Antibody Fv design against a large polyvalent protein associated domain from Oscillospiraceae

The binder covers a mixed surface made of one helix, parts of several strands, the neighbouring loops and the C-terminal tail. The target is a large polyvalent protein associated domain-containing protein from Oscillospiraceae, and the sequence here may be just one domain of it. The binder is an antibody Fv with a heavy chain and a light chain.

Target sequence: MILTINEDAYRFKTLSEFKSSMSRGGDVEFKWKGTDYTLSSIWPNEKMKFSIGPCTRVEKDCTVYDTVDELLEYKVGGDRLRDIITQAEIIDRTL

Starting design: VH: QVQLQQSGAELARPGASVKLSCKASGYTFTTYSINWVKQRTGQGLEWIGEIVLFIDDTYYNEKFKGKATLTADKSSSTAYMQLSSLTSEDSAVYFCTRLSKFKNTFLHELDYWGQGTLVTVSA VL: QAVVTQESALTTSPGETVTLTCRSSTGAIRRLQRVNWVQEKPDHLFTGLIGGTFNRIPGVPARFSGSLIGDKAALTITGAQTEDEAIYFCALPYRENWVFGGGTKLTVL

Backbone model:
Amino acid sequence: MILTINEDAYRFKTLSEFKSSMSRGGDVEFKWKGTDYTLSSIWPNEKMKFSIGPCTRVEKDCTVYDTVDELLEYKVGGDRLRDIITQAEIIDRTL
Amino acid sequence: QVQLQQSGAELARPGASVKLSCKASGYTFTTYSINWVKQRTGQGLEWIGEIVLFIDDTYYNEKFKGKATLTADKSSSTAYMQLSSLTSEDSAVYFCTRLSKFKNTFLHELDYWGQGTLVTVSA
Amino acid sequence: QAVVTQESALTTSPGETVTLTCRSSTGAIRRLQRVNWVQEKPDHLFTGLIGGTFNRIPGVPARFSGSLIGDKAALTITGAQTEDEAIYFCALPYRENWVFGGGTKLTVL
């Protein structure tokens, strides 16, 4: 049996929802302008940080930020993450 | 090693409030979250809410907003849940459980559970 | 709101392999939904078994494993033992909440 994937259930409706999800340790895989991005909460030295990039399993292509507000300034193909995350195709995420 | 010790059983009348405690030991309390879960006799589990100690924030199941209030005392490594305006529907066993969020992995684990606190609400 | 569905009861025998499943009403369970499996034994003894869909929590016997099978999450017990008779809950996050399944009562005869 093939289940229909409900992509509306995955999208972030607001920036506030996105910030809340990230602050609780959520992770996101999204697509923007044909490129897949991975966004992860990580805990180096017991301090939460945020890793983002077109990296899937290769950490050297990722950028690490100390806060969600800094993360939101990341350029996704020339667009700021804060401006596009509620519009991006979410491939998978922590619900 | 890791332990979540919950407070003892509560007997209350309708309309009263009770405050349950969950004392954590064996780990760094402020780097995890504590979740609260309700189990009525012969029923499944309902998630009540989460207190995320490293950002001092709380999250609630909509069903329990106004019913449950989650707080914590970091100096005693103790999480609390207050249940207000009690009714017979609040009679249940309530559990605290720890959510693990460590490392560069995508692990979110409800790994350790308290022993439960029975709340009985009777007229 | 999401509904998480599990088999209500399963019966197995010592030494057999048994698989419990967990389905979400919101669609296929994907890797990042971070399914948890929790065991309840008599007198409300809860023990975490699997987190992150796949990862055995430290101290859990190796016969327990977590996986994705089709659109469902699965808990497999390879070589069931009589002490595995228990109720097994799956739980997954949805929209900032945790949603528990109804639980599967596993009988080992």

All structures and binding outcomes here are computational estimates, and none has been measured. Numbering runs sequentially along each chain rather than following an antibody scheme. Each candidate is built from the current lead, the best design so far, and compared with it. The starting design is the first lead.

Candidate 1. For the variant with light-chain Q33I and E96V, predicted affinity declines. In the lead, light-chain Q33 in CDR-L1 hydrogen bonds to target Y10 and rests against target L95. Light-chain E96 in CDR-L3 hydrogen bonds to target S20, forms a salt bridge with target R24, and uses its backbone to bond to target R24 and L95. The two branched hydrocarbon replacements cannot make side-chain hydrogen bonds. The variant has no reliable modelled pose, and the loss cannot be assigned to either mutation.

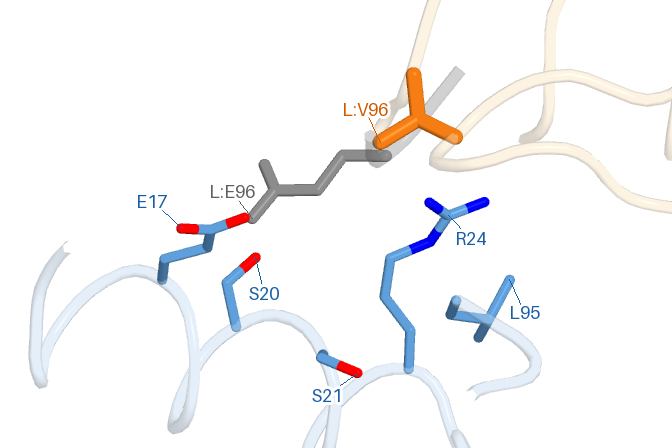
Light-chain E96V near target S20, R24 and L95, with the old side chain in gray, the new one in orange and target residues in blue. Here and below, any dashes link polar atoms that lie close in one sampled model; the text counts only contacts that most of the models share.

Candidate 2. Between the current lead and the variant with heavy-chain F54I and light-chain L32R, the better predicted binder is the lead. Heavy-chain F54 in CDR-H2 lies against target W43 and M48. Light-chain L32 in CDR-L1 sits among target D27, E29, D92 and R93, with a backbone hydrogen bond to D92. Isoleucine gives up an aromatic face, while arginine brings length and charge to a site that is mostly acidic but also holds an arginine. Either could be costly, and the variant's placement is too uncertain to tell.

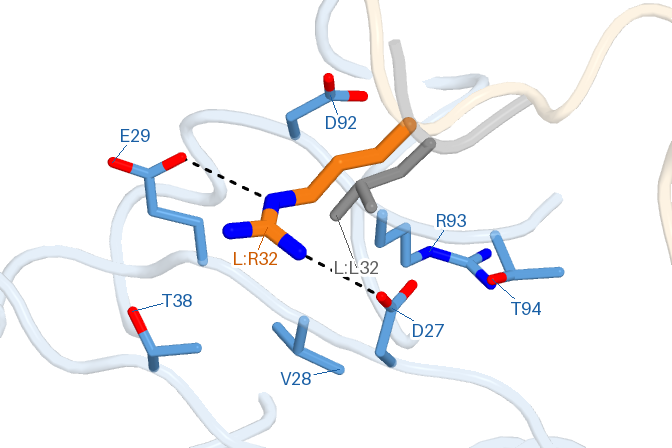
Light-chain L32R among target D27, E29, D92 and R93.

Candidate 3. With heavy-chain T31H and Y59I, predicted binding weakens. Heavy-chain T31 in CDR-H1 only grazes target W43 and E46, whereas heavy-chain Y59 in CDR-H2 lies against target R24. Aromatic rings make good partners for arginine, so losing the tyrosine may matter, but so may the larger histidine. The variant is not placed with confidence, and the two effects remain entangled.

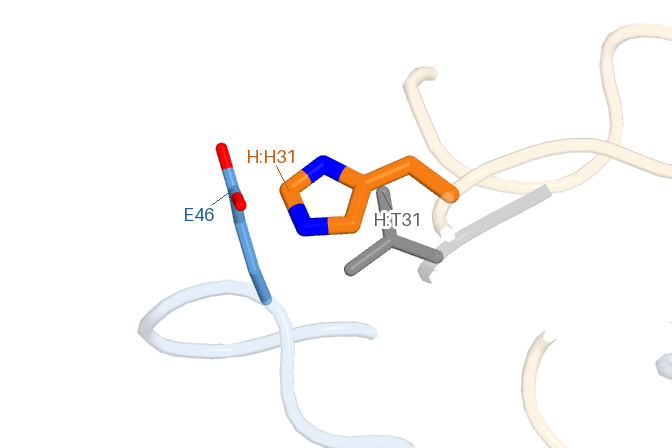
Heavy-chain T31H beside target E46.

Candidate 4. Light-chain R30Y makes the design a poorer predicted binder. The arginine, in CDR-L1, leans on target Y10 and D92 and hydrogen bonds to the backbone of target I91. A flexible, positive side chain plausibly suits a spot beside an aspartate better than a rigid, neutral ring does. No dependable pose shows what the tyrosine does instead.

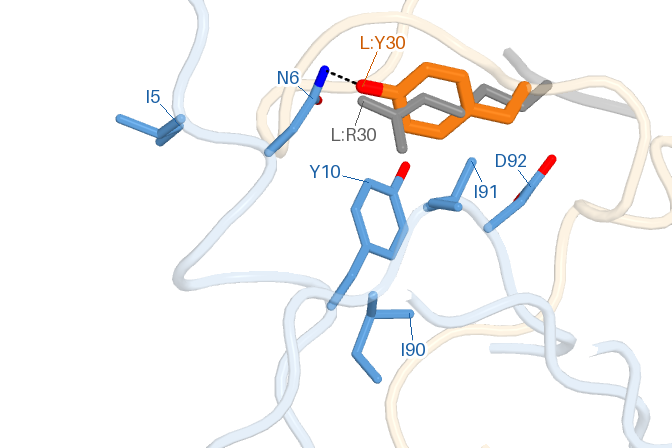
Light-chain R30Y near target Y10, I91 and D92.

Candidate 5. Light-chain Y94F is expected to weaken binding. The tyrosine, in CDR-L3, rests on target L95, and the two residues share a backbone hydrogen bond. Phenylalanine lacks only the hydroxyl and could in principle keep both contacts, yet the model settles on no convincing pose. The lead's contacts do not explain this result.

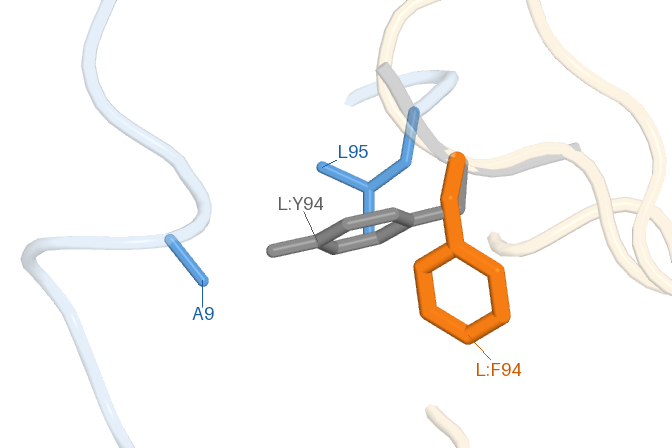
Light-chain Y94F near target A9 and L95, with the variant laid onto the earlier design's pose.

Candidate 6. For the light-chain E96F variant, computed affinity falls. Phenylalanine cannot reproduce the glutamate's hydrogen bond to target S20 or its salt bridge with target R24, and it brings a large ring up to the target helix. With no trustworthy pose for the variant, lost polar contacts and crowding are both possible causes.

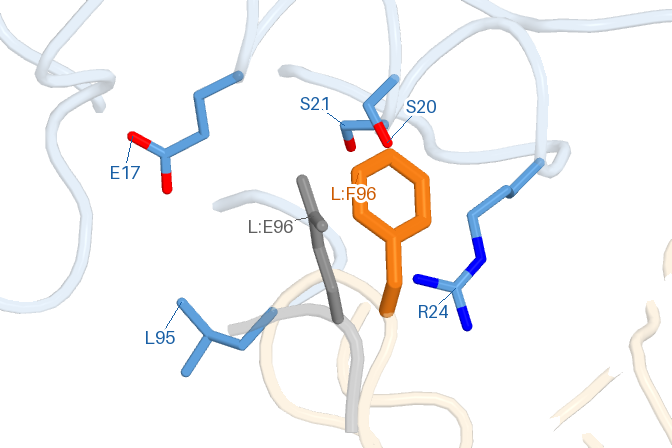
Light-chain E96F near target S20, R24 and L95, with the variant laid onto the earlier design's pose.

Candidate 7. Of the current lead and the light-chain P93A variant, the lead is predicted to bind better. The proline sits against target L95, and its ring also restricts the backbone of CDR-L3. Alanine offers less surface and more freedom, which may unsettle a loop that carries several contacts. The variant's position on the target is unresolved.

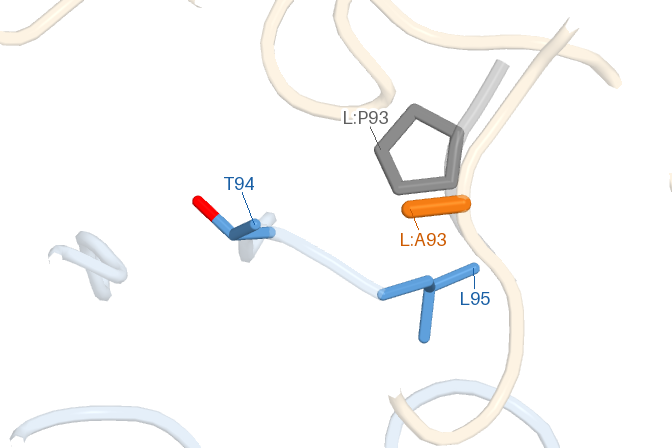
Light-chain P93A beside target T94 and L95.

Candidate 8. With heavy-chain T105S and light-chain E96G, predicted binding improves greatly, and this candidate becomes the current lead. Heavy-chain position 105, in CDR-H3, has no persistent target contact with either residue. Light-chain G96 keeps the backbone hydrogen bond to target R24 but gives up the salt bridge and the bonds to target S20 and L95. Next door, light-chain R95 shifts its packing from target A9 to K13. The glutamate's polar contacts are evidently dispensable here, and glycine may let the loop settle more comfortably against the helix. Neither mutation is tested alone, so the credit belongs to the pair.

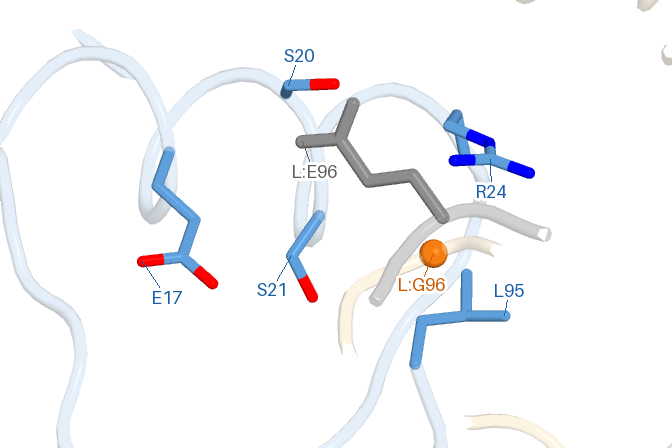
Light-chain E96G near target S20, R24 and L95.

Candidate 9. Heavy-chain F54W makes the design a better predicted binder and is carried into the current lead. Tryptophan keeps the phenylalanine's contacts with target W43 and M48, extends to target R24, and adds a hydrogen bond to the backbone of target S23. Elsewhere, heavy-chain S105 gains a hydrogen bond to the backbone of target S41. The indole probably suits this site because it combines a broad face for packing with an NH for bonding to the end of the helix.

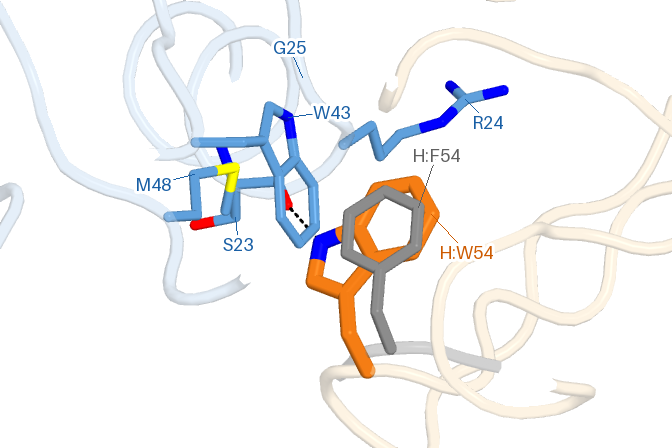
Heavy-chain F54W among target S23, R24, W43 and M48.

Candidate 10. Heavy-chain V52I is expected to reduce affinity. The valine, in CDR-H2, just brushes target R24, and isoleucine makes fuller contact with it. However, heavy-chain W54 loses its own packing on that arginine, and heavy-chain S105 loses its bond to target S41. The extra carbon seems to gain one contact at the expense of a more useful one nearby.

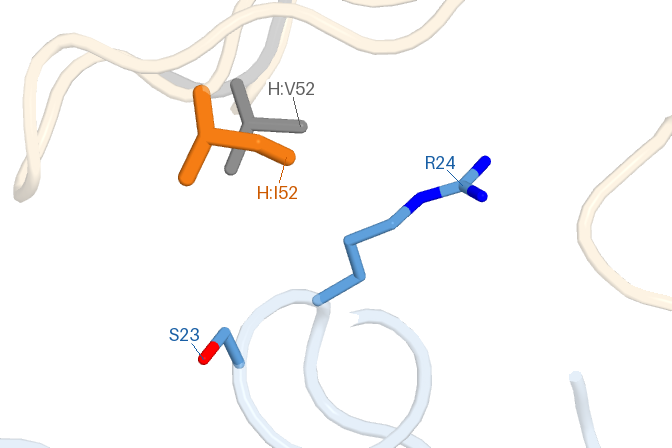
Heavy-chain V52I beside target S23 and R24.

Candidate 11. For the light-chain G96N variant, predicted affinity drops sharply. Asparagine retains the backbone hydrogen bond to target R24 and adds nothing new, so the contacts alone do not account for the drop. Taken with the glutamate, valine and phenylalanine designs, the result suggests that this position has little room for a side chain, or needs a backbone shape that glycine adopts most easily.

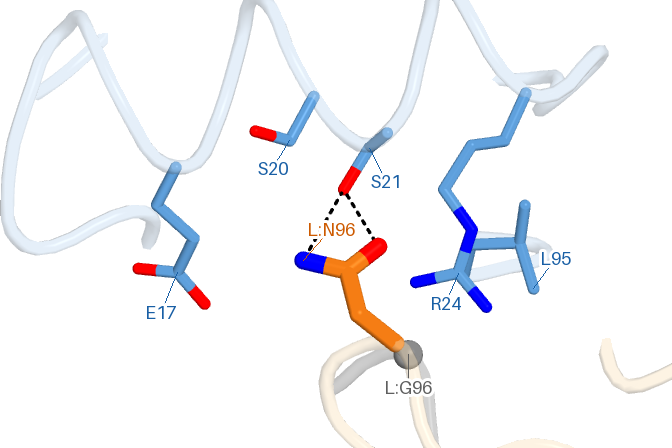
Light-chain G96N near target S20, S21, R24 and L95.

Candidate 12. Between the current lead and the variant with heavy-chain S105A and light-chain G96N, the lead is by far the better predicted binder. Alanine lacks the serine's hydroxyl, at a position that hydrogen bonds to the backbone of target S41 in the lead. The asparagine again replaces the glycine bonded to target R24, and this time no reliable pose emerges. Light-chain G96N causes a large predicted loss by itself, so little can be concluded about the alanine.

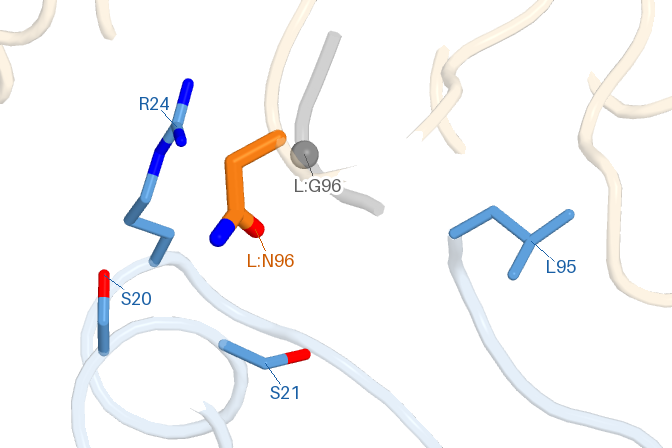
Light-chain G96N, from the double mutant, near target S20, R24 and L95.

Candidate 13. With light-chain Y94D, modelled binding weakens. In the current lead the tyrosine lies against target A9, but aspartate keeps no lasting contact. Light-chain R95 loses its hydrogen bonds to the backbone of target A9 and R11, and heavy-chain S105 loses its bond to target S41. Heavy-chain T28 and T31 pick up contacts with target E46, which do not compensate. The tyrosine may help hold its arginine neighbour against the target loop in a way that a short, charged residue cannot.

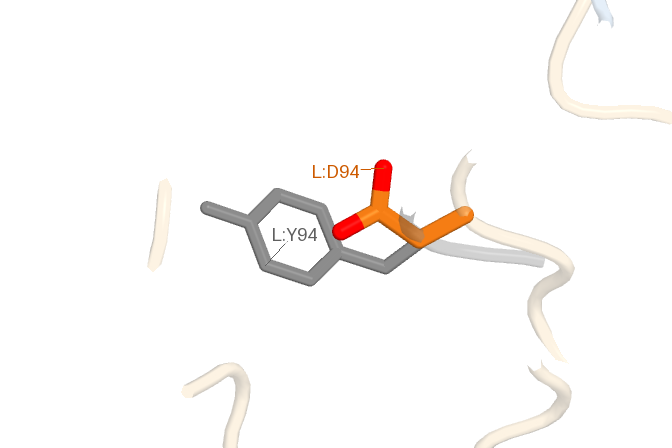
Light-chain Y94D, with the old binder laid onto the new pose and no target residue close enough to be drawn.

Candidate 14. Light-chain R31K makes little difference to predicted binding, and the lead stays as it is. Lysine, in CDR-L1, keeps the backbone hydrogen bond to target D92 but loses the arginine's salt bridge with target E29. That salt bridge appears to contribute little, although both residues are positive and the need for the charge itself is untested.

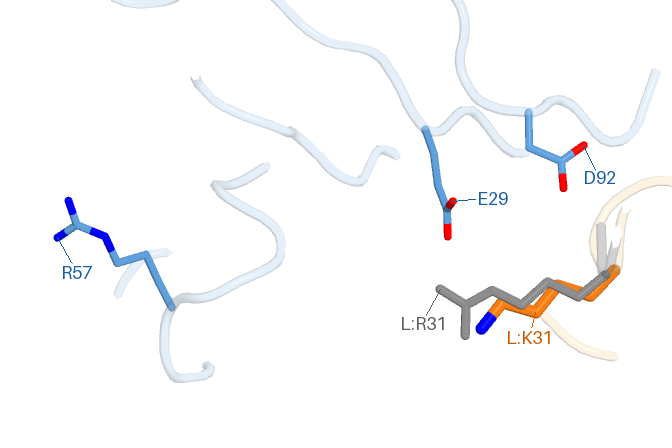
Light-chain R31K near target E29, R57 and D92.

Candidate 15. Heavy-chain K101R is expected to leave binding about as it is, and it is not carried forward. In the current lead the lysine, in CDR-H3, makes only glancing contact with target G25, S41 and W43. Arginine settles against target W43, while heavy-chain S105 loses its bond to target S41. These changes may offset each other, or both may be minor.

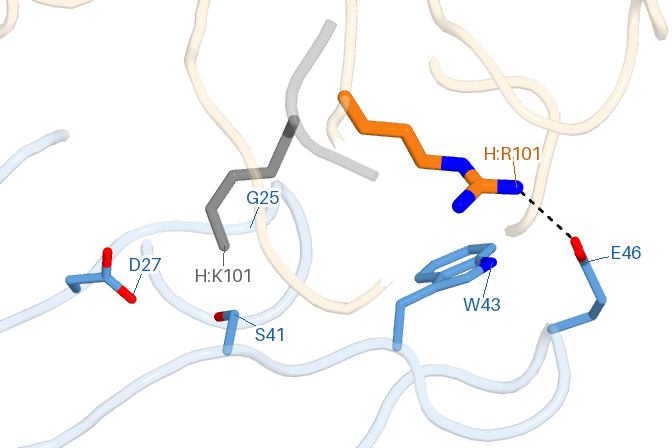
Heavy-chain K101R near target G25, S41 and W43.

Candidate 16. For the variant with light-chain A28G and Y94H, predicted affinity holds steady, and the lead is retained. Glycine in CDR-L1 gives up the alanine's faint contact with target Y10, and histidine only skims target A9. Heavy-chain F106 gains packing on target T94, while hydrogen bonds from heavy-chain S105 to target S41 and from light-chain R31 to target D92 disappear. Since phenylalanine and aspartate both fare worse than tyrosine, light-chain position 94 may prefer a ring with a polar group. The accompanying glycine makes that inference tentative.

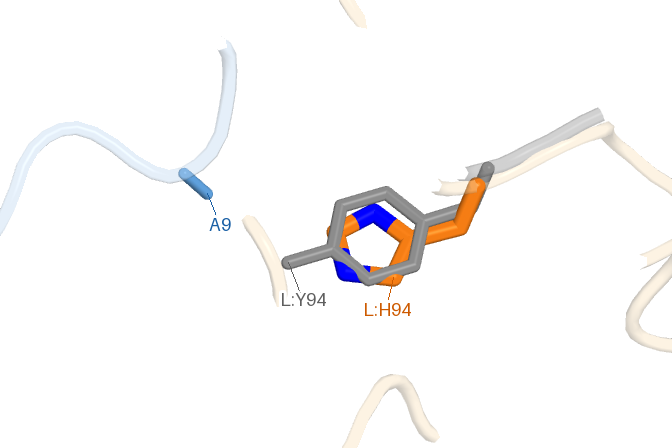
Light-chain Y94H beside target A9.

Candidate 17. Of the current lead and the heavy-chain H108F variant, the better predicted binder is the variant, which becomes the lead. The histidine, in CDR-H3, hydrogen bonds to the backbone of target G25 and lies against target T94 and L95. Phenylalanine gives up the hydrogen bond and keeps both packing contacts. A nonpolar ring probably matches the leucine and the threonine's methyl group better, and costs less to remove from water.

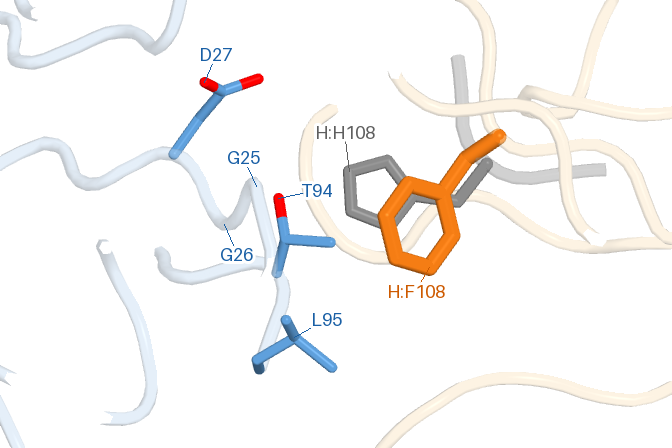
Heavy-chain H108F near target G25, T94 and L95.

Candidate 17 is the best design overall. It carries heavy-chain F54W, T105S and H108F together with light-chain E96G. It is predicted to bind far better than the starting design, and its interface is modelled with confidence.

Final design: VH: QVQLQQSGAELARPGASVKLSCKASGYTFTTYSINWVKQRTGQGLEWIGEIVLWIDDTYYNEKFKGKATLTADKSSSTAYMQLSSLTSEDSAVYFCTRLSKFKNSFLFELDYWGQGTLVTVSA VL: QAVVTQESALTTSPGETVTLTCRSSTGAIRRLQRVNWVQEKPDHLFTGLIGGTFNRIPGVPARFSGSLIGDKAALTITGAQTEDEAIYFCALPYRGNWVFGGGTKLTVL

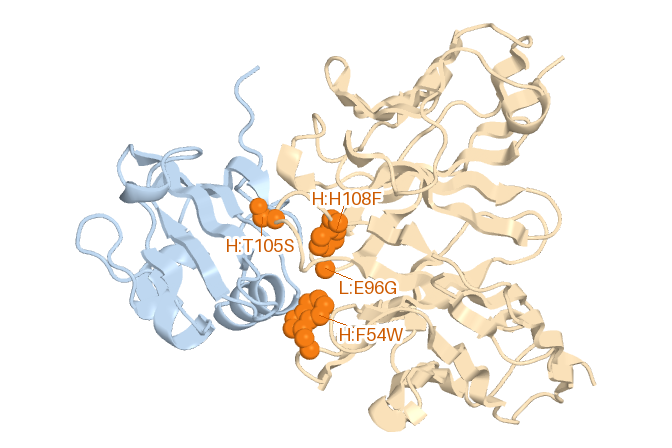
The whole final complex, with the target in pale blue, the binder in pale orange and side chains that differ from the start as orange spheres.

The predictions favor a binder that surrounds target R24. Heavy-chain E50 supplies a salt bridge, heavy-chain W54 and Y59 supply aromatic packing, and light-chain G96 supplies a backbone hydrogen bond. The preferred residues are tryptophan at heavy-chain 54, which also covers target W43 and M48, and glycine at light-chain 96. On the target's C-terminal T94 and L95, they favor a nonpolar ring at heavy-chain 108 and proline at light-chain 93.

Along the remaining surface, the favored design keeps light-chain R30 beside target D92, light-chain L32 on the strands around target E29 and R93, and light-chain R34 paired with target D27. Light-chain Y94 and R95 hold the target loop around A9, with the arginine also reaching target E17. Of these, only light-chain R30 and Y94 are tested by single mutations. Lysine and arginine appear interchangeable at light-chain 31 and heavy-chain 101.

The predictions argue against the side chains tried in place of glycine at light-chain 96, extra bulk at heavy-chain 52, tyrosine at light-chain 30, and phenylalanine or aspartate at light-chain 94. They also caution against preserving every polar contact, since two of the three steps that improve predicted binding give up a salt bridge or hydrogen bond.